# Shaping a minibinder against MraZ

Our target was MraZ, a transcriptional regulator from Alphaproteobacteria.

Target sequence: MSLFLSSYENRLDTKGRISVPASFRSSVSNEKFAGVVLYRSFTHNCIEGLSMSRMEQLASATDKMGVFDDALDDLSAMLFADARPLAFDVTGRIVIPADLLQHAGITDRAVFVGRGNSFQIWNPDAFRAAQTQSLNNLRAARPNLKICE

Starting minibinder: SEALERSMKAYIDRVDVTDPKAMKELGAPLGELVKGGDEEVHKSAIKYLGRKLADALAKGTEDQQRKIMANVVLVLESLVDAQEYLERKAAQ

Modelled complex:
């Protein structure tokens, strides 16, 4: 069981190498695979991140459901082909593939955003804009809410 | 049994698979169906949903396909959560 909390901004080098936050590395420290699994977000211009064990749980669920329906199995296979297992180096860094960086609009800085059982990796300016838009949408839907503390 | 199965298929028929709110709302009842343990009913419902998703992917624009794939992830997460519940309950 892995929990990813808080947000952390780090720099990338020219090869796409970036330190994974110590708390996120700690969240996967009991994993057999010392690393994370990344894939393109389908809903945002960001990168989705999971532990290998969480990805294995998704794969196991699709195998069990694939016995019941080939169509669902095919859809799940499309998801898993895009996923990239990325091992930590000895200093806790990963190398993010260029196509994931391009999808997220990331160049020299990224923010890791904890989401509980998963995390995301964003361009910092895009994340700030997305947070602002989400708060504005919530205020427009419920104008008397006081949720911006 | 057959009444629950038909009710669930009728619900699936009404779902817009490109609407993330509608698909998120589907995840909870589908997860509860799995937790209920009637293998024939939840297997049939998942197969029915899978056929609808596959057909929508084949006919959809690129933007619609992206939305459908995001919604597949939501469904898979609900199924994983239901399976974890069953495993925890069995270990008690």
């Amino acid at each position: 069981m892995s929990l990813f909390l808080s947000s952390y901004e780090n720099r990338l080098d020219t090869k796409g190498r970036i330190s994974v936050p110590a708390s996120f590395r700690s969240s996967v420290s009991n994993e057999k695979f010392a690393g994370v699994v990344l894939y393109r977000s389908f809903t945002h211009n960001c990168i989705e991140g999971l532990s290998m064990s969480r990805m294995e749980q998704l794969a196991s669920a699709t195998d069990k459901m694939g016995v019941f329906d080939d169509a669902l199995d095919d859809l799940s296979a499309m998801l898993f082909a895009d996923a990239r297992p990325l091992a930590f180096d000895v200093t806790g860094r990963i190398v993010i593939p260029a196509d994931l960086l391009q999808h997220a609009g990331i160049t020299d800085r990224a923010v890791f955003v904890g989401r509980g059982n998963s995390f995301q990796i964003w361009n910092p300016d895009a994340f700030r804009a997305a947070q602002t838009q989400s708060l504005n949408n919530l205020r427009a839907a419920r104008p008397n809410l006081k949720i911006c503390e | 049994s057959e009444a629950l199965e038909r009710s669930m298929k009728a619900y699936i028929d009404r779902v817009d698979v490109t609407d993330p709110k509608a698909m998120k709302e589907l995840g909870a009842p589908l997860g509860e169906l799995v937790k209920g343990g009637d293998e024939e009913v939840h297997k049939s419902a998942i197969k029915y949903l899978g056929r609808k998703l596959a057909d929508a992917l084949a006919k959809g624009t690129e933007d619609q396909q992206r939305k459908i794939m995001a919604n597949v992830v939501l469904v898979l997460e609900s199924l994983v959560d239901a399976q974890e519940y069953l495993e925890r309950k069995a270990a008690q």

The site on MraZ was largely helical and hydrophobic, including Leu58, Met65, Leu75, Met78, Leu79 and Phe80, along with polar Gln57 and Lys64. Loops supplied Phe42, Gly66 and Val67, and a strand supplied Tyr39. The binder met this surface with its third and fourth helices.

Every structure and outcome here was computed, with no measured affinities behind them.

## 1. Arginine in place of Lys43

Arginine in place of Lys43, in binder helix 3, was predicted to preserve the starting affinity. The lysine had no stable partner, and the arginine only grazed target Met65 and Gly66, while binder Arg51 lost its salt bridge to target Asp69. The starting design remained the current lead.

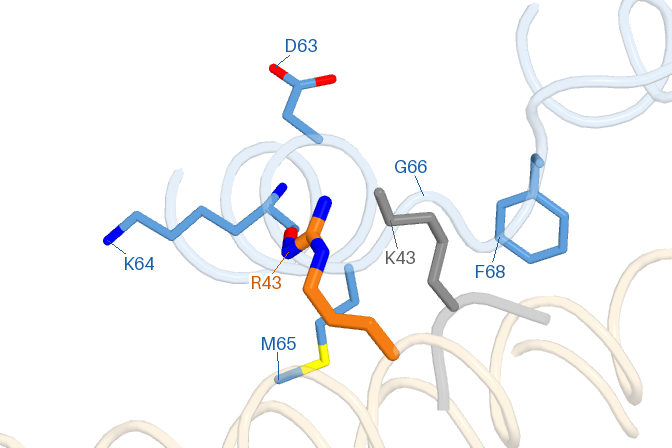
Arginine (orange) in place of Lys43 (gray), with target residues, including Met65 and Gly66, in blue. These views use one predicted model apiece and draw its polar contacts as dashes; the text goes by what most predictions agree on, which may be fewer bonds.

## 2. Valine in place of Leu76

Valine in place of Leu76, in helix 4, likely made a looser binder than the current lead. The leucine had rested against target Thr62, and the variant could not be placed reliably. Valine, shorter and less suited to helices, may have left a gap, and leucine stayed.

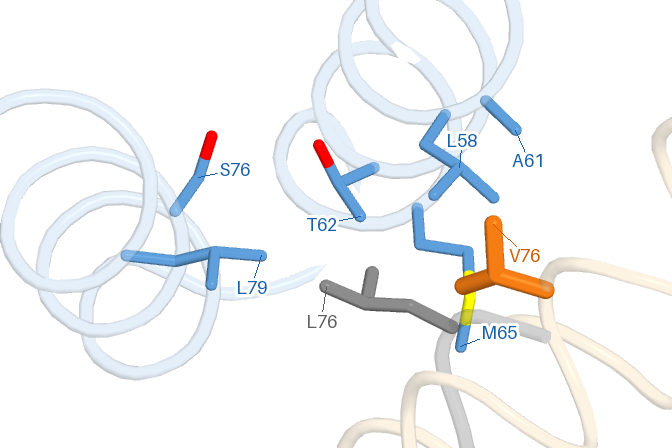
Valine in place of Leu76, with target Leu58, Thr62 and Leu79.

## 3. Valine in place of Gly50, phenylalanine in place of Ala54

Predicted binding after these helix 3 substitutions was worse than the current lead's, and both were dropped. Binder Gly50 had brushed target Leu72 and Leu75, and Ala54 had brushed target Ala71. No dependable arrangement emerged afterward, perhaps because one or both larger residues crowded the target helix.

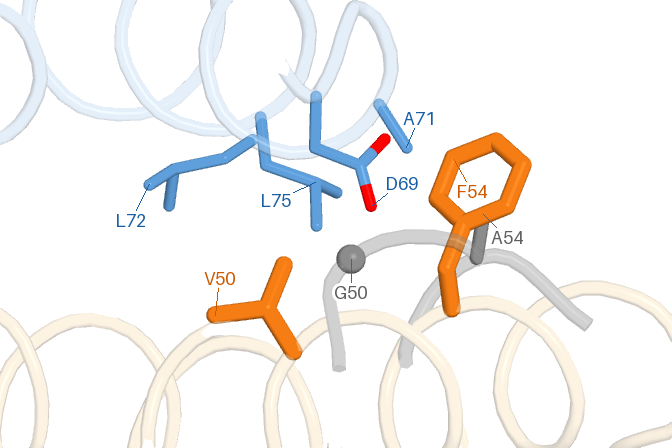
Valine and phenylalanine in place of Gly50 and Ala54, with target Ala71, Leu72 and Leu75.

## 4. Methionine in place of Leu53, alanine in place of Gln83

This variant was modelled to bind far tighter, and it became the current lead. In helix 3, Met53 lightly touched target Leu75, where leucine had made no lasting contact. In helix 4, Ala83 settled against target Lys64, which glutamine had only skimmed.

Elsewhere, binder Lys43 gained target Gly66 and Val67, and Ile46 also reached Val67, although binder Arg51, Leu57 and Val73 gave up contacts. The small, helix-friendly alanine may have allowed closer seating, but neither substitution was tested alone.

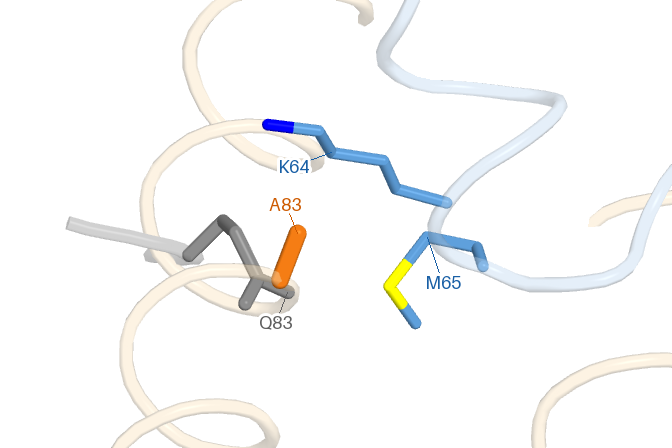
Alanine in place of Gln83, with target Lys64 and Met65.

## 5. Glutamate in place of Arg66, leucine in place of Glu87

According to the structural model, these helix 4 substitutions greatly decreased binding, so the current lead stood. Binder Arg66 had lain against target Phe42, and Glu87 had formed a salt bridge with target Lys64. The variant had no convincing placement. Leucine cannot form that bridge, though the charge reversal may also have hurt.

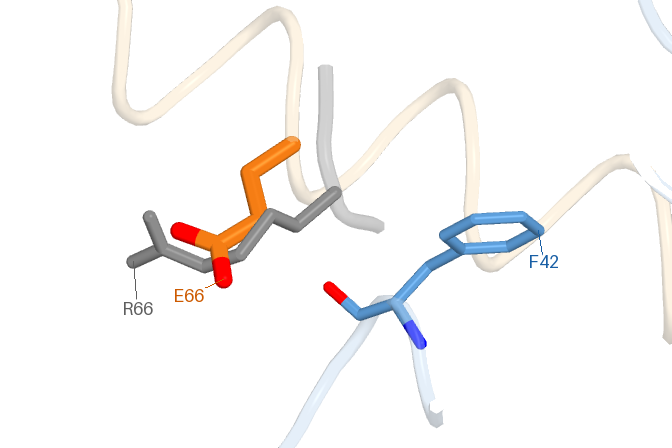
Glutamate in place of Arg66, with target Phe42.

## 6. Valine in place of Leu76

Tried again on the current lead, valine in place of Leu76 was predicted to reduce affinity sharply, and was discarded. The leucine now nestled against target Leu58, Ser76 and Phe80, whereas valine gave no reliable complex. Again, reach seemed to matter.

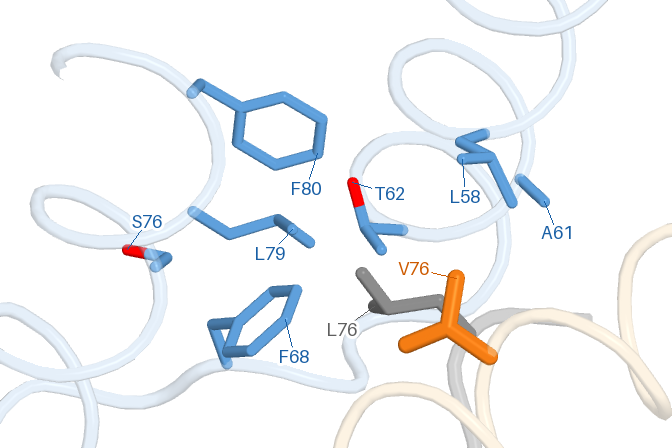
Valine in place of Leu76, with target Leu58, Ser76 and Phe80.

## 7. Asparagine in place of Lys47, leucine in place of Ala70

This pair likely made a much looser binder, leaving the current lead unchanged. Lys47, in helix 3, had leaned on target Val67 and Asp70, while Ala70, in helix 4, had grazed target Phe42 and Thr43. The variant's position was uncertain. Asparagine may have been too short, or leucine too bulky beside the loop.

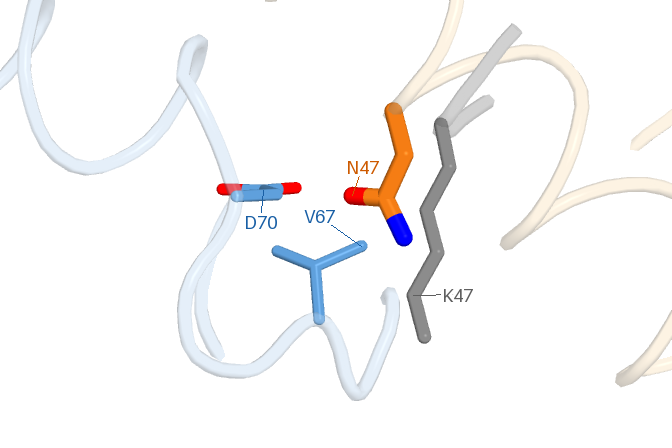
Asparagine in place of Lys47, with target Val67 and Asp70.

## 8. Tryptophan in place of Met69, glutamine in place of Leu76

Computed binding after these helix 4 substitutions was far worse than the current lead's, and neither was kept. Binder Met69 had fitted among target Phe42, Leu75, Met78 and Leu79, and Leu76 against target Leu58, Ser76 and Phe80. No trustworthy fit remained. A rigid ring or a polar amide could each have disrupted this mostly hydrophobic packing.

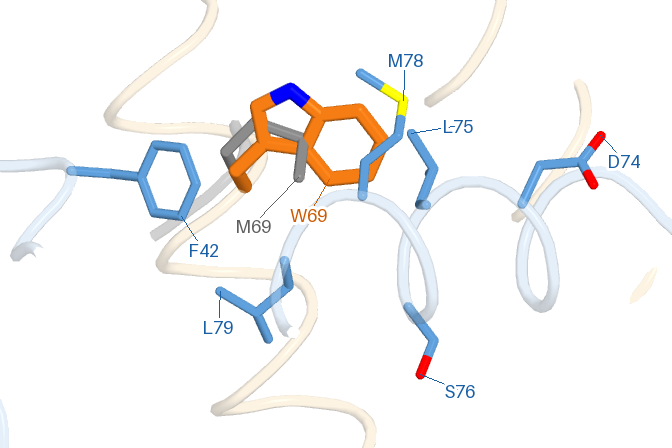
Tryptophan in place of Met69, overlaid on the earlier design's pose, with target Phe42, Leu75, Met78 and Leu79.

## 9. Glutamate in place of Lys21, arginine in place of Lys43

This variant was expected to bind tighter, and it took over as the current lead. Position 21, in helix 2, made no consistent target contact either way. Arg43 lay against target Met65 and Gly66, where lysine had met Gly66 and Val67. Meanwhile, binder Ile46 lost target Met65, and binder Leu76 lost target Leu58.

These contacts did not explain the gain. Arginine alone had been neutral, but in a different background, so the credit remained unassigned.

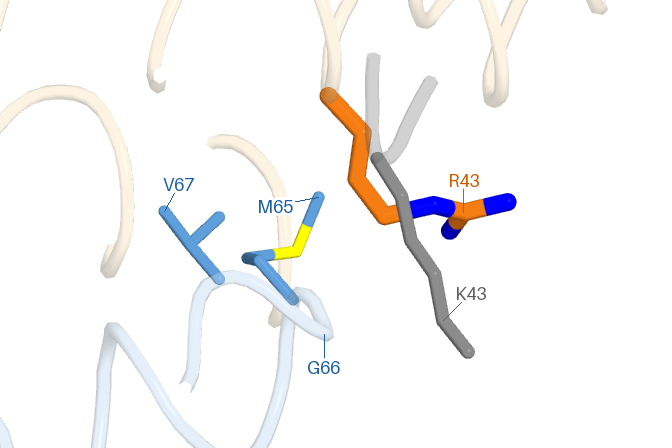
Arginine in place of Lys43, with target Met65, Gly66 and Val67.

## 10. Arginine in place of Ile46, leucine in place of Glu77

In the model, these substitutions decreased binding severely, and the current lead held. Ile46, in helix 3, had pressed against target Val67, while Glu77, in helix 4, had skimmed target Arg54 and Leu58. The variant found no clear orientation. Arginine may have spoiled a hydrophobic contact, or leucine removed a helpful charge near target Arg54.

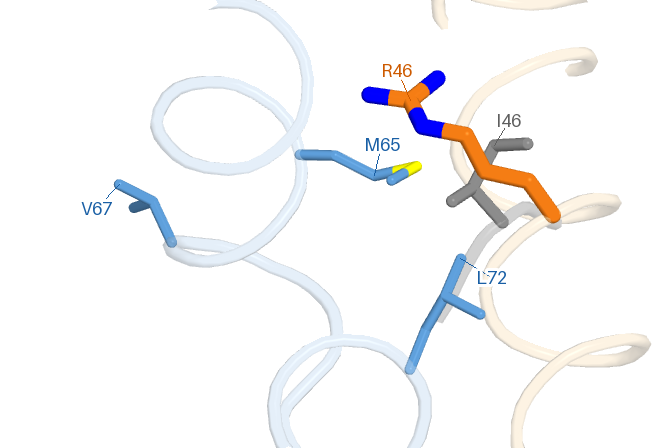
Arginine in place of Ile46, with target Met65, Val67 and Leu72.

## 11. Methionine in place of Val73

Methionine in place of Val73, in helix 4, was predicted to enhance affinity, and this variant became the current lead. Valine had reached only target Leu79, whereas methionine also engaged Tyr39, Leu58 and Phe80. Its long, flexible side chain probably filled hydrophobic space that valine had left empty.

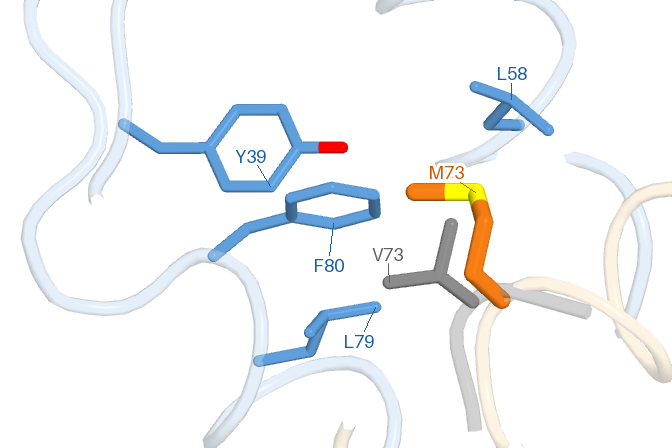
Methionine in place of Val73, with target Tyr39, Leu58, Leu79 and Phe80.

## 12. Isoleucine in place of Met69

Isoleucine in place of Met69 likely made a far looser binder than the current lead, so methionine stayed. It had contacted target Phe42, Met78 and Leu79, while isoleucine yielded no credible complex. Hydrophobicity alone seemed insufficient; as the tryptophan variant had hinted, this spot might need a flexible, unbranched chain.

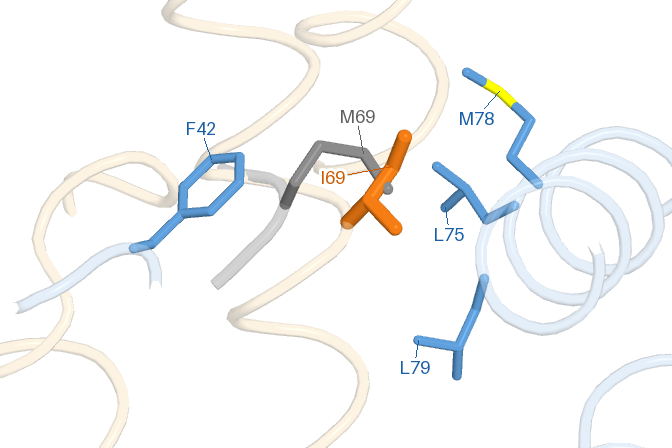
Isoleucine in place of Met69, with target Phe42, Met78 and Leu79.

## 13. Asparagine in place of Arg51, leucine in place of Met73

Modelled binding after these substitutions was worse than the current lead's, and they were set aside. In helix 3, Arg51 had brushed target Asp70 and Ala71, and asparagine brushed only Ala71. Binder Leu73 kept target Leu58 and Leu79 but lost Tyr39 and Phe80. Binder Arg43 gained target Val67, and Ala70 lost target Phe42. The missing aromatic contacts were a plausible cause, though neither substitution was isolated.

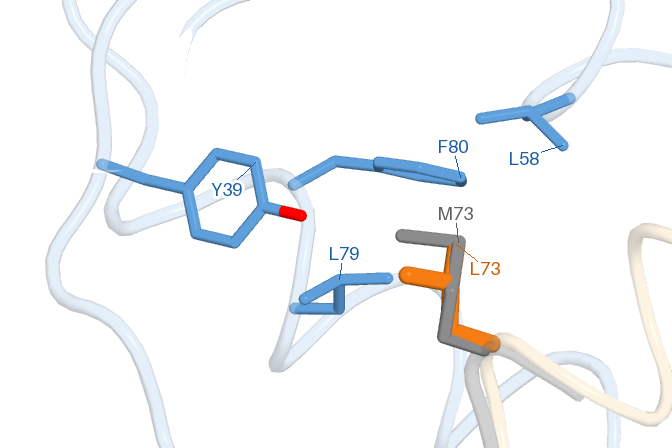
Leucine in place of Met73, with target Tyr39, Leu58, Leu79 and Phe80.

## 14. Glutamine in place of Arg43

This variant and the current lead were computed to bind about equally, so arginine stayed. Glutamine kept the contact with target Gly66 and added a hydrogen bond to the backbone of target Met65. That bond may simply have replaced one with water.

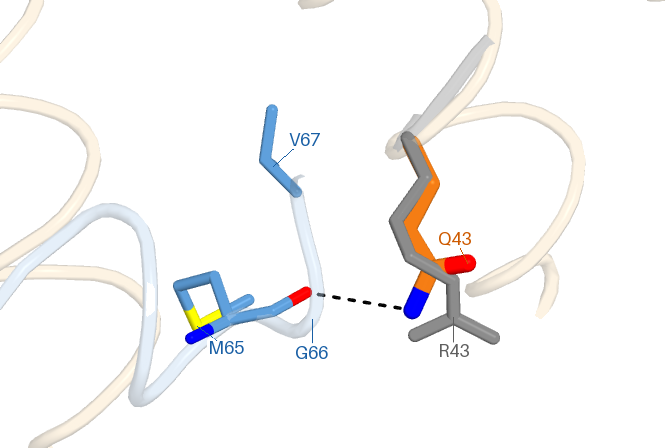
Glutamine in place of Arg43, with target Met65, Gly66 and Val67.

## 15. Valine in place of Ile46, threonine in place of Val80

According to the model, these substitutions left binding essentially unaffected, and the current lead was retained. Binder Val46 still met target Val67, while Thr80, in helix 4, kept target Gln57 but lost Leu58. Binder Ala83 gained target Met65, and Ala70 lost target Phe42. Both replacements preserved a branched shape, which perhaps explained the tolerance.

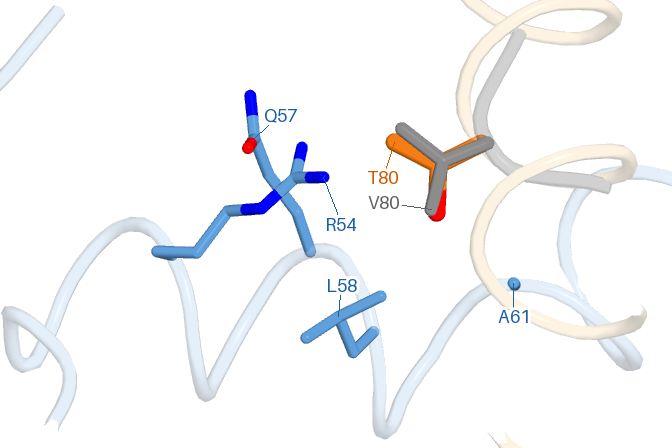
Threonine in place of Val80, with target Gln57 and Leu58.

## What MraZ wanted from a binder

The best design overall was variant 11, predicted to bind far better than the start. It carried Glu21, Arg43, Met53, Met73 and Ala83.

Final sequence: SEALERSMKAYIDRVDVTDPEAMKELGAPLGELVKGGDEEVHRSAIKYLGRKMADALAKGTEDQQRKIMANVMLVLESLVDAAEYLERKAAQ

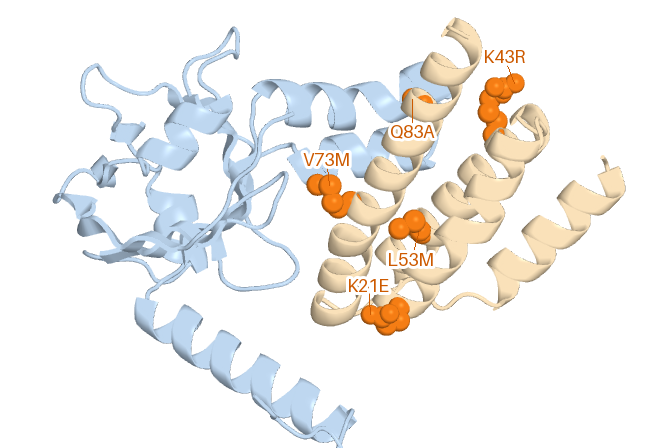
The final complex, with MraZ pale blue, the binder pale orange and side chains differing from the start as orange spheres.

The predictions favored a hydrophobic face on binder helix 4: flexible Met69 against target Phe42, Met78 and Leu79, long Met73 reaching target Tyr39 and Phe80, and Leu76 against target Ser76 and Phe80. Farther along, small Ala83 and acidic Glu87 met target Lys64. On helix 3, branched, hydrophobic Ile46 and long Lys47 held target Val67, while position 43 accepted several long polar residues.

The predictions most clearly disfavored isoleucine at binder position 69 and valine at 76. On the less certain evidence of paired substitutions, they also argued against bulk at 50, 54 and 70, charge at 46, and removing Arg66 or the salt bridge from Glu87.